Q: What surface of the target does the binder cover?

A: The target is a zinc-finger domain-containing protein from Eubacteriales. Two binder helices lie across a largely nonpolar patch of its helices and cysteine-rich loops, with charged residues around the rim.

Q: The target sequence is: MDSNCRTCMFSKIEKEQLQKNIEEYIDCLSPEERTGERLYKERLELCLECSNFFNGLCRICGCFVSARAAKIRSYCPGIPKRW

And the starting binder is: QKKKEKIIKKFFRSQRREFKQFIKERLNEPDTSEEELERAFENFFHFMVQLITDPEMIEELKEFLKELDKLVRKKFPRAAEITREFIEELEKLQ

This is the structural model for those sequences.
């Protein structure tokens, strides 16, 4: 979690705002859409250790891994699927 | 309902912005495969369509796909063709 490097990537303020936007989106998912906490953490851990993980995104889809992992009917777009 | 829609729109725009940056970085990598980019575009499009709640978002996504077309067409002409195909798909929703 060394995203505070201001010369390497993004300003700290921009990253905090992005993280907040992602968290708000996940929080607005209905109970029928959102996975349980245990499954969410399992999916997210698999994404974070995956070779396709890149700056919060999956390289296969270019989408935020946390947003995909939080939806109960979502899927890993990888071949083979990691979850 | 209006609060949920605003949250979704804000996330939609954030995801769009980060995808553009992701593509810019891939354009600068010497070993980037066009097939991988085509798959990224397809997966990205299907993810973004799920977020659409009103016609304004359709127009925003169409304009963004036009930006992606211009961004990638010199190096990745097949990915650029995919953006144009997605624009046609979005027009069917209107």
């Amino acid at each position: 979690m060394d995203s505070n490097c201001r010369t390497c990537m993004f300003s700290k303020i921009e990253k905090e705002q992005l993280q907040k936007n992602i968290e708000e989106y996940i929080d607005c998912l209905s109970p029928e859409e959102r996975t349980g906490e245990r499954l969410y953490k399992e999916r997210l851990e698999l994404c974070l250790e995956c070779s396709n993980f890149f700056n919060g995104l999956c390289r296969i889809c270019g989408c935020f891994v946390s947003a995909r992992a939080a939806k109960i009917r979502s899927y890993c777009p990888g071949i083979p699927k990691r979850w | 309902q209006k609060k949920k829609e605003k949250i979704i729109k804000k996330f939609f725009r954030s995801q769009r912005r980060e995808f553009k940056q992701f593509i810019k970085e891939r354009l600068n990598e010497p070993d980037t495969s066009e097939e991988e980019l085509e798959r990224a575009f397809e997966n990205f499009f299907h993810f973004m369509v799920q977020l659409i709640t009103d016609p304004e978002m359709i127009e925003e996504l169409k304009e963004f796909l036009k930006e992606l077309d211009k961004l990638v067409r010199k190096k990745f002409p097949r990915a650029a063709e995919i953006t144009r195909e997605f624009i046609e798909e979005l027009e069917k929703l209107q």

How should I read the comparisons?

A: All structures and binding changes are a model's predictions, not measurements. Each mutant is compared with the template, the best design so far. Edited positions are the binder's, and the residues they touch are the target's.

Q: What about F to Y at position 11, R to H at 26 and E to R at 29?

A: F11 rests against I22, Y25, F64 and A67. R26 lies near the like-charged R59, with which E29 forms a salt bridge. Computed binding is essentially unchanged, and the template stays. Y11 keeps the same neighbors, H26 only grazes R59, and R29 faces it with like charge, so that bridge seems dispensable.

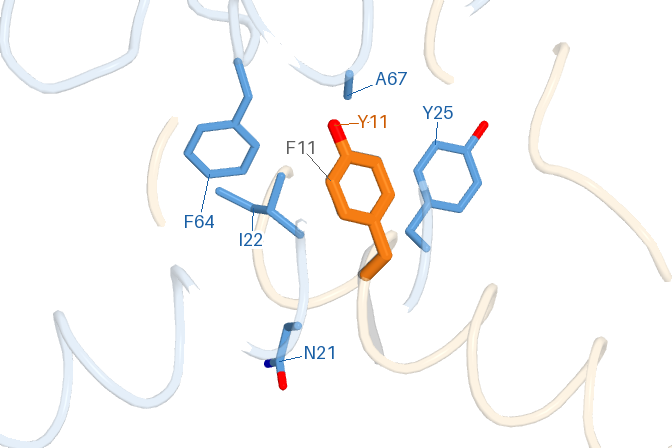
F to Y at 11 beside target I22, Y25, F64 and A67, with the old side chain gray, the new orange and the target blue. Here and below, any dashes link polar atoms that lie close in one sampled model; only those that persist from model to model count as bonds in the text.

Q: And I to Q at position 7 with F to Q at 22?

A: I7 touches E24, while F22 nestles among F54, L57, R59 and G62. Computed binding drops sharply. The model cannot place the binder reliably, perhaps because polar amides replace nonpolar contacts.

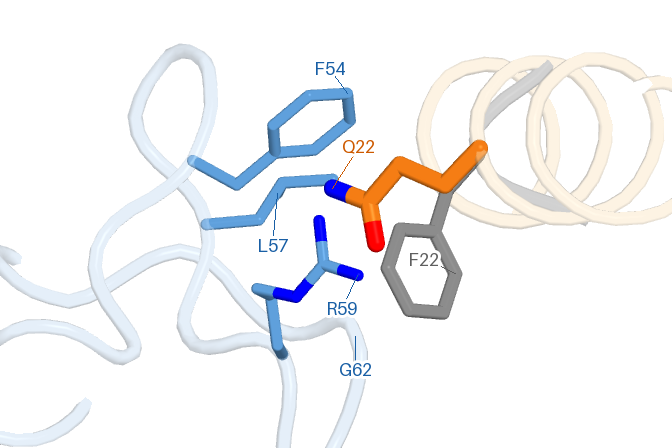
F to Q at 22, overlaid on the template's pose, with target F54, L57, R59 and G62.

Q: How about F to Y at position 19 and F to I at 22?

A: F19 lies on G62, which F22 also touches. This mutant is predicted to bind more weakly. Y19 stays on G62, but I22 reaches only L57, suggesting that a shorter, branched side chain underfills the site.

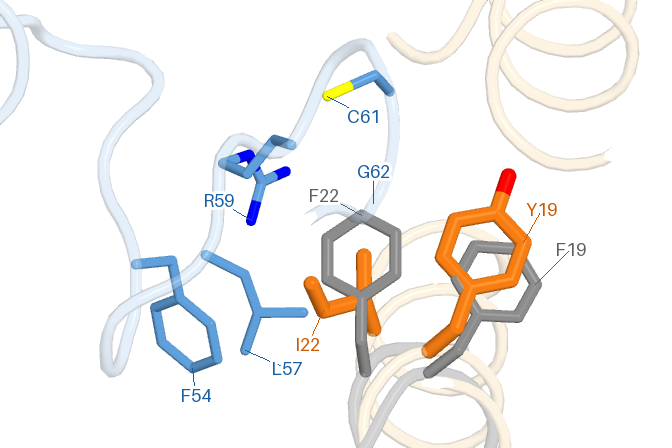
The edits at 19 and 22 with target F54, L57, R59 and G62.

Q: Take I to Y at position 8, E to R at 25 and A to K at 40.

A: I8 meets Y25 and E25 meets F54. A40 sits against C61, with a backbone hydrogen bond to I60. The mutant is far less likely to bind, by the model. Its placement is uncertain; lysine may crowd the close backbone approach, but no edit is isolated.

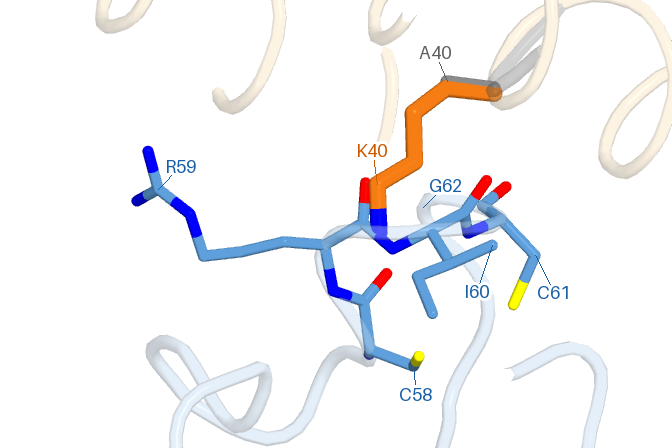
A to K at 40, overlaid on the template's pose, with target R59, I60 and C61.

Q: What of F to E at position 22, E to F at 25 and N to M at 43?

A: F22 and E25 share F54, and N43 touches C61. The edits are predicted to impair binding greatly. No dependable pose emerges. Putting a charge into F22's largely nonpolar site is one plausible cause.

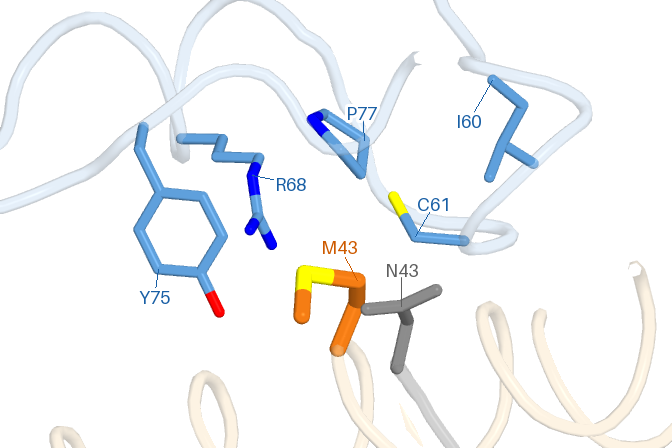
N to M at 43 near target C61, Y75 and P77.

Q: And F to R at position 47?

A: F47 lies against C63 and R68. Computed binding goes down steeply, leaving no trustworthy pose. Arginine probably loses the ring's fit and brings positive charge next to R68.

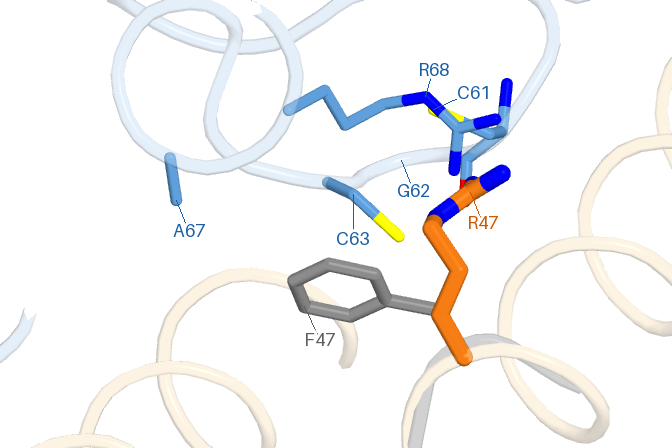
F to R at 47, overlaid on the template's pose, with target C63, A67 and R68.

Q: What does K to H at position 4 do?

A: K4 leans on C28. The mutant is predicted to bind much more weakly, and the model finds no settled arrangement. Lysine's flexible, charged chain may suit the nearby acidic E33, though the contacts hardly explain so large a loss.

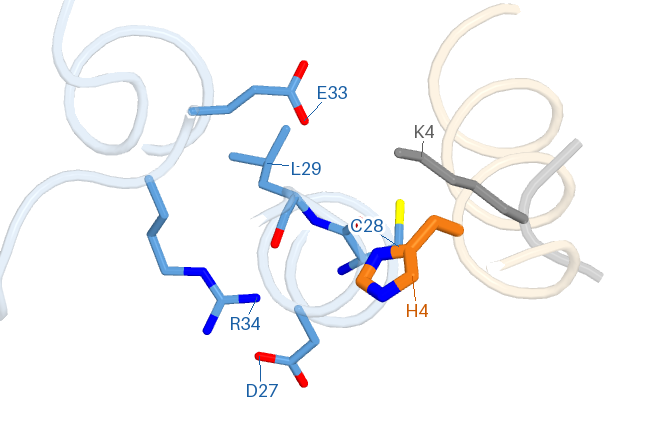
K to H at 4, overlaid on the template's pose, with target C28 and E33.

Q: Consider F to Q at position 19 with A to G at 40.

A: F19 covers G62, and A40 adjoins I60 and C61. Computed binding falls a long way, with no reliable pose. Both edits remove nonpolar surface, and glycine may also loosen the helix.

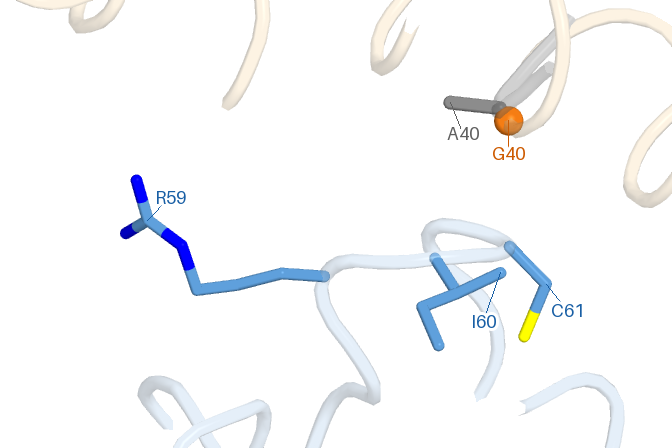
A to G at 40, overlaid on the template's pose, with target I60 and C61.

Q: And E to Q at position 18?

A: E18 touches L18 and F64. Predicted binding holds about level, so the template stays. Q18 keeps only F64, while binder N43 gains a hydrogen bond to target Y75. The charge at 18 appears unnecessary.

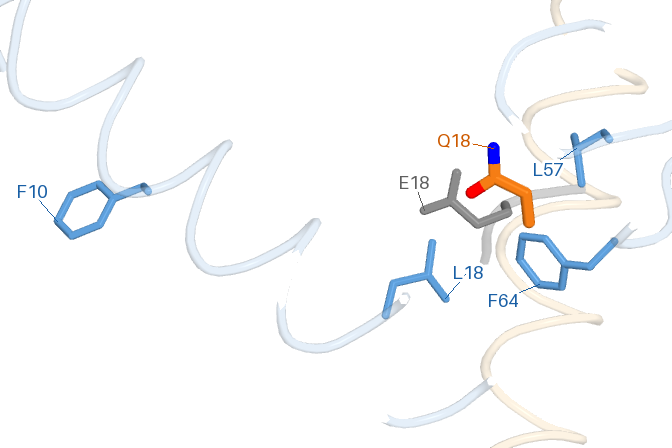
E to Q at 18 with target L18 and F64.

Q: How about K to P at position 10, R to E at 26 and E to A at 29?

A: K10 touches N21 and forms a salt bridge with E24; R26 and E29 flank R59. Computed binding goes down. E26 now pairs with R59, but A29 loses contact, P10 merely brushes N21, and binder F22 leaves target G62. Proline may distort the helix, besides removing the bridge to E24.

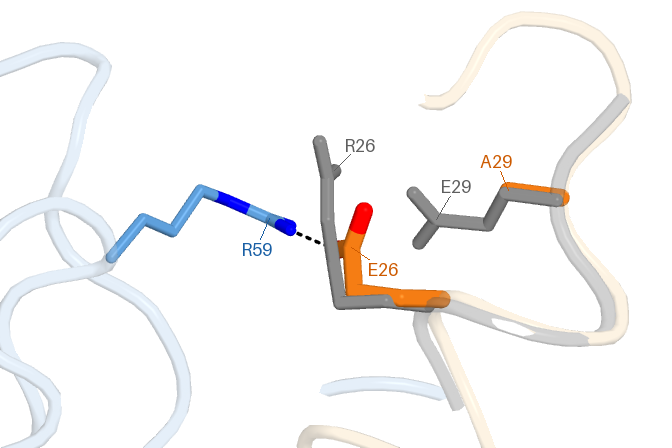
The edits at 26 and 29 with target R59.

Q: What about I to F at position 7, F to Y at 11 and R to K at 26?

A: The old residues touch E24, the patch around Y25, and R59, respectively. By the model, binding becomes far less likely, and the pose is unresolved. Y11 is tolerated in an earlier mutant and K26 keeps its charge, so suspicion falls on the bulky F7.

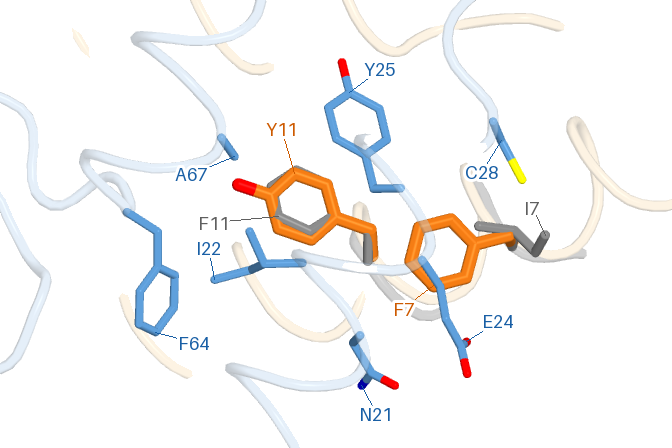
The edits at 7 and 11 with target E24, Y25, C28 and F64.

Q: And K to F at position 4?

A: K4, again, contacts C28. This edit is predicted to impair binding. F4 still touches C28, but binder F22 loses target L57 and binder E25 loses target F54. As with histidine, a ring seems a poor substitute for lysine.

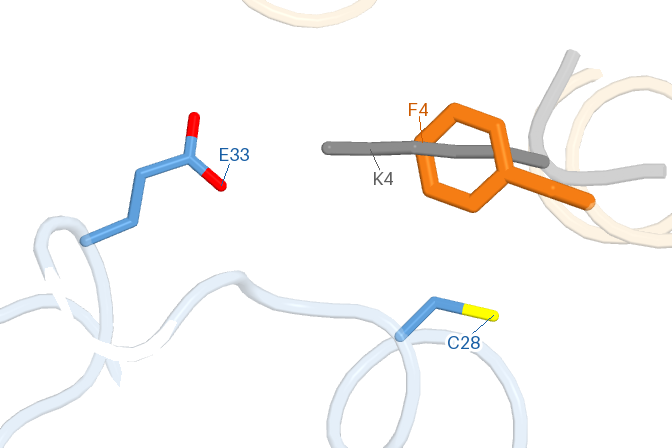
K to F at 4 with target C28 and E33.

Q: Take E to L at position 25 with F to Y at 44.

A: E25 rests on F54, while F44 just skims C61 and C63. Computed binding goes up, and this mutant becomes the template. L25 keeps the F54 contact, and Y44 stays marginal. Leucine probably suits an aromatic neighbor better than a carboxylate does, though either edit could contribute.

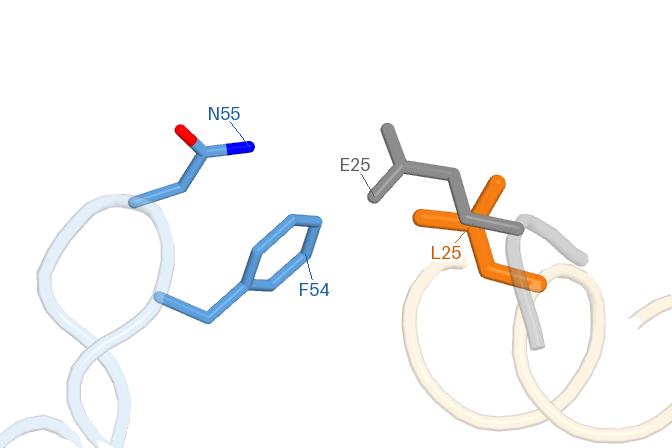
E to L at 25 with target F54 and N55.

Q: What does F to L at position 19 do?

A: F19 lies over G62. The mutant is predicted to bind more weakly. L19 still touches G62, but binder F22 no longer does, and small gains elsewhere do not compensate. A flat, plain ring may cover glycine's exposed backbone best.

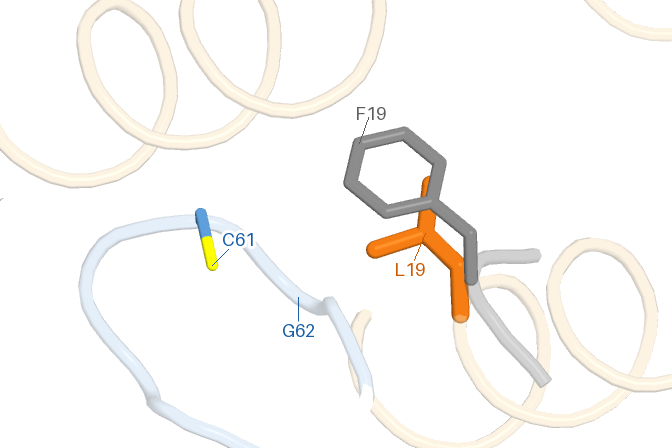
F to L at 19 with target C61 and G62.

Q: And L to V at position 51?

A: L51 contacts Y25. The edit is predicted to improve binding and joins the template. V51 still meets Y25. Binder Y44 settles on target C63, and binder F47 adds A67 and K71, although binder Q50 loses its hydrogen bond to K71. The smaller side chain may let this helix sit closer.

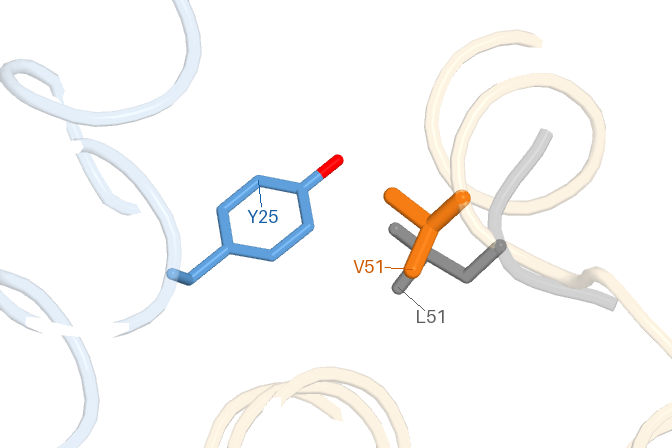
L to V at 51 with target Y25.

Q: How about F to Y at position 47?

A: F47 now touches C63, A67, R68 and K71. Computed binding goes down sharply. Y47 keeps all but K71, a modest change for such a loss. Possibly this snug site accommodates a hydroxyl poorly.

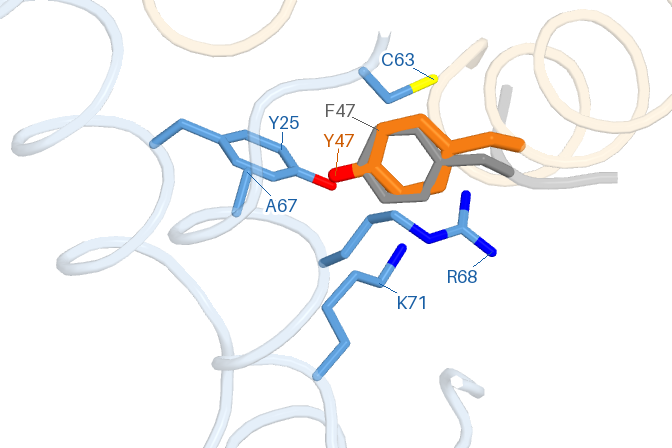
F to Y at 47 with target C63, A67, R68 and K71.

Q: What of R to F at position 17, E to A at 18 and H to R at 46?

A: R17 has no lasting contact, E18 touches L18 and F64, and H46 grazes Y75. The mutant is predicted to bind more tightly and becomes the template. F17 lies against F10, E14 and L18, A18 meets F10 and F64, and binder Q21 also reaches target F10. R46 remains peripheral. Extra nonpolar coverage is the likely reason, though the edits are not separated.

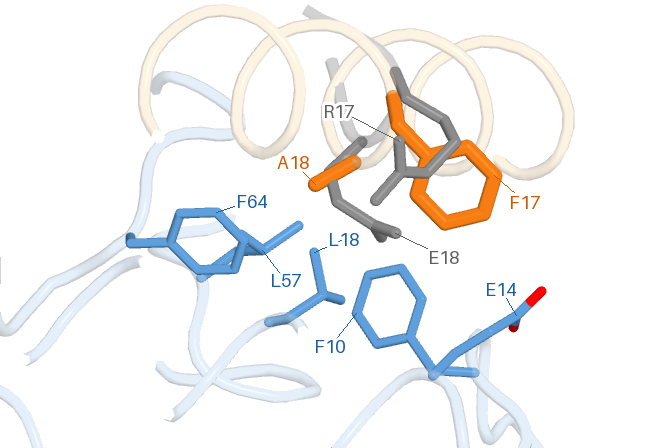
The edits at 17 and 18 with target F10, E14, L18 and F64.

Q: Which design comes out best overall?

A: That one, carrying F17, A18, L25, Y44, R46 and V51. It is predicted to bind far more tightly than the starting design, with a confidently modelled interface.

Its sequence is: QKKKEKIIKKFFRSQRFAFKQFIKLRLNEPDTSEEELERAFENYFRFMVQVITDPEMIEELKEFLKELDKLVRKKFPRAAEITREFIEELEKLQ

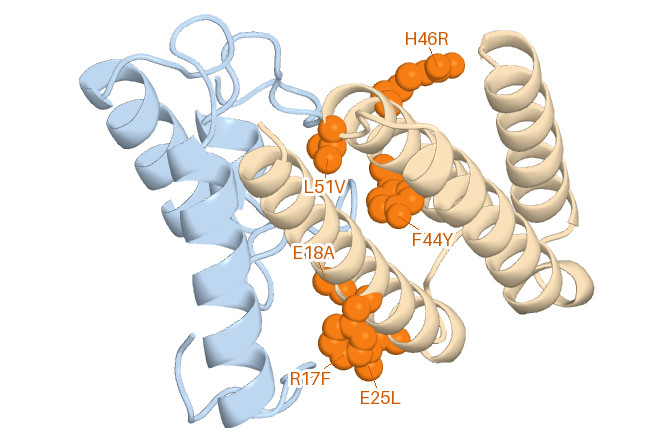
The final complex, with the target pale blue, the binder pale orange and the changed side chains as orange spheres.

Q: So what does this target want from a binder?

A: The predictions favor phenylalanine at binder positions 19, 22 and 47, covering the target's L57 to R68 stretch, and an aromatic ring at 11 against target Y25 and F64. They favor lysine at 4 and the smaller valine at 51. Less certainly, because the edits come in groups, they favor leucine at 25 against target F54, phenylalanine at 17 and alanine at 18 over target F10, and keeping binder I7, K10 and A40.

They disfavor charged or polar replacements for the phenylalanines at 19, 22 and 47, even tyrosine at 47, along with rings at 4 and probably proline within the first helix. Nonpolar fit appears to matter more than a salt bridge to target R59.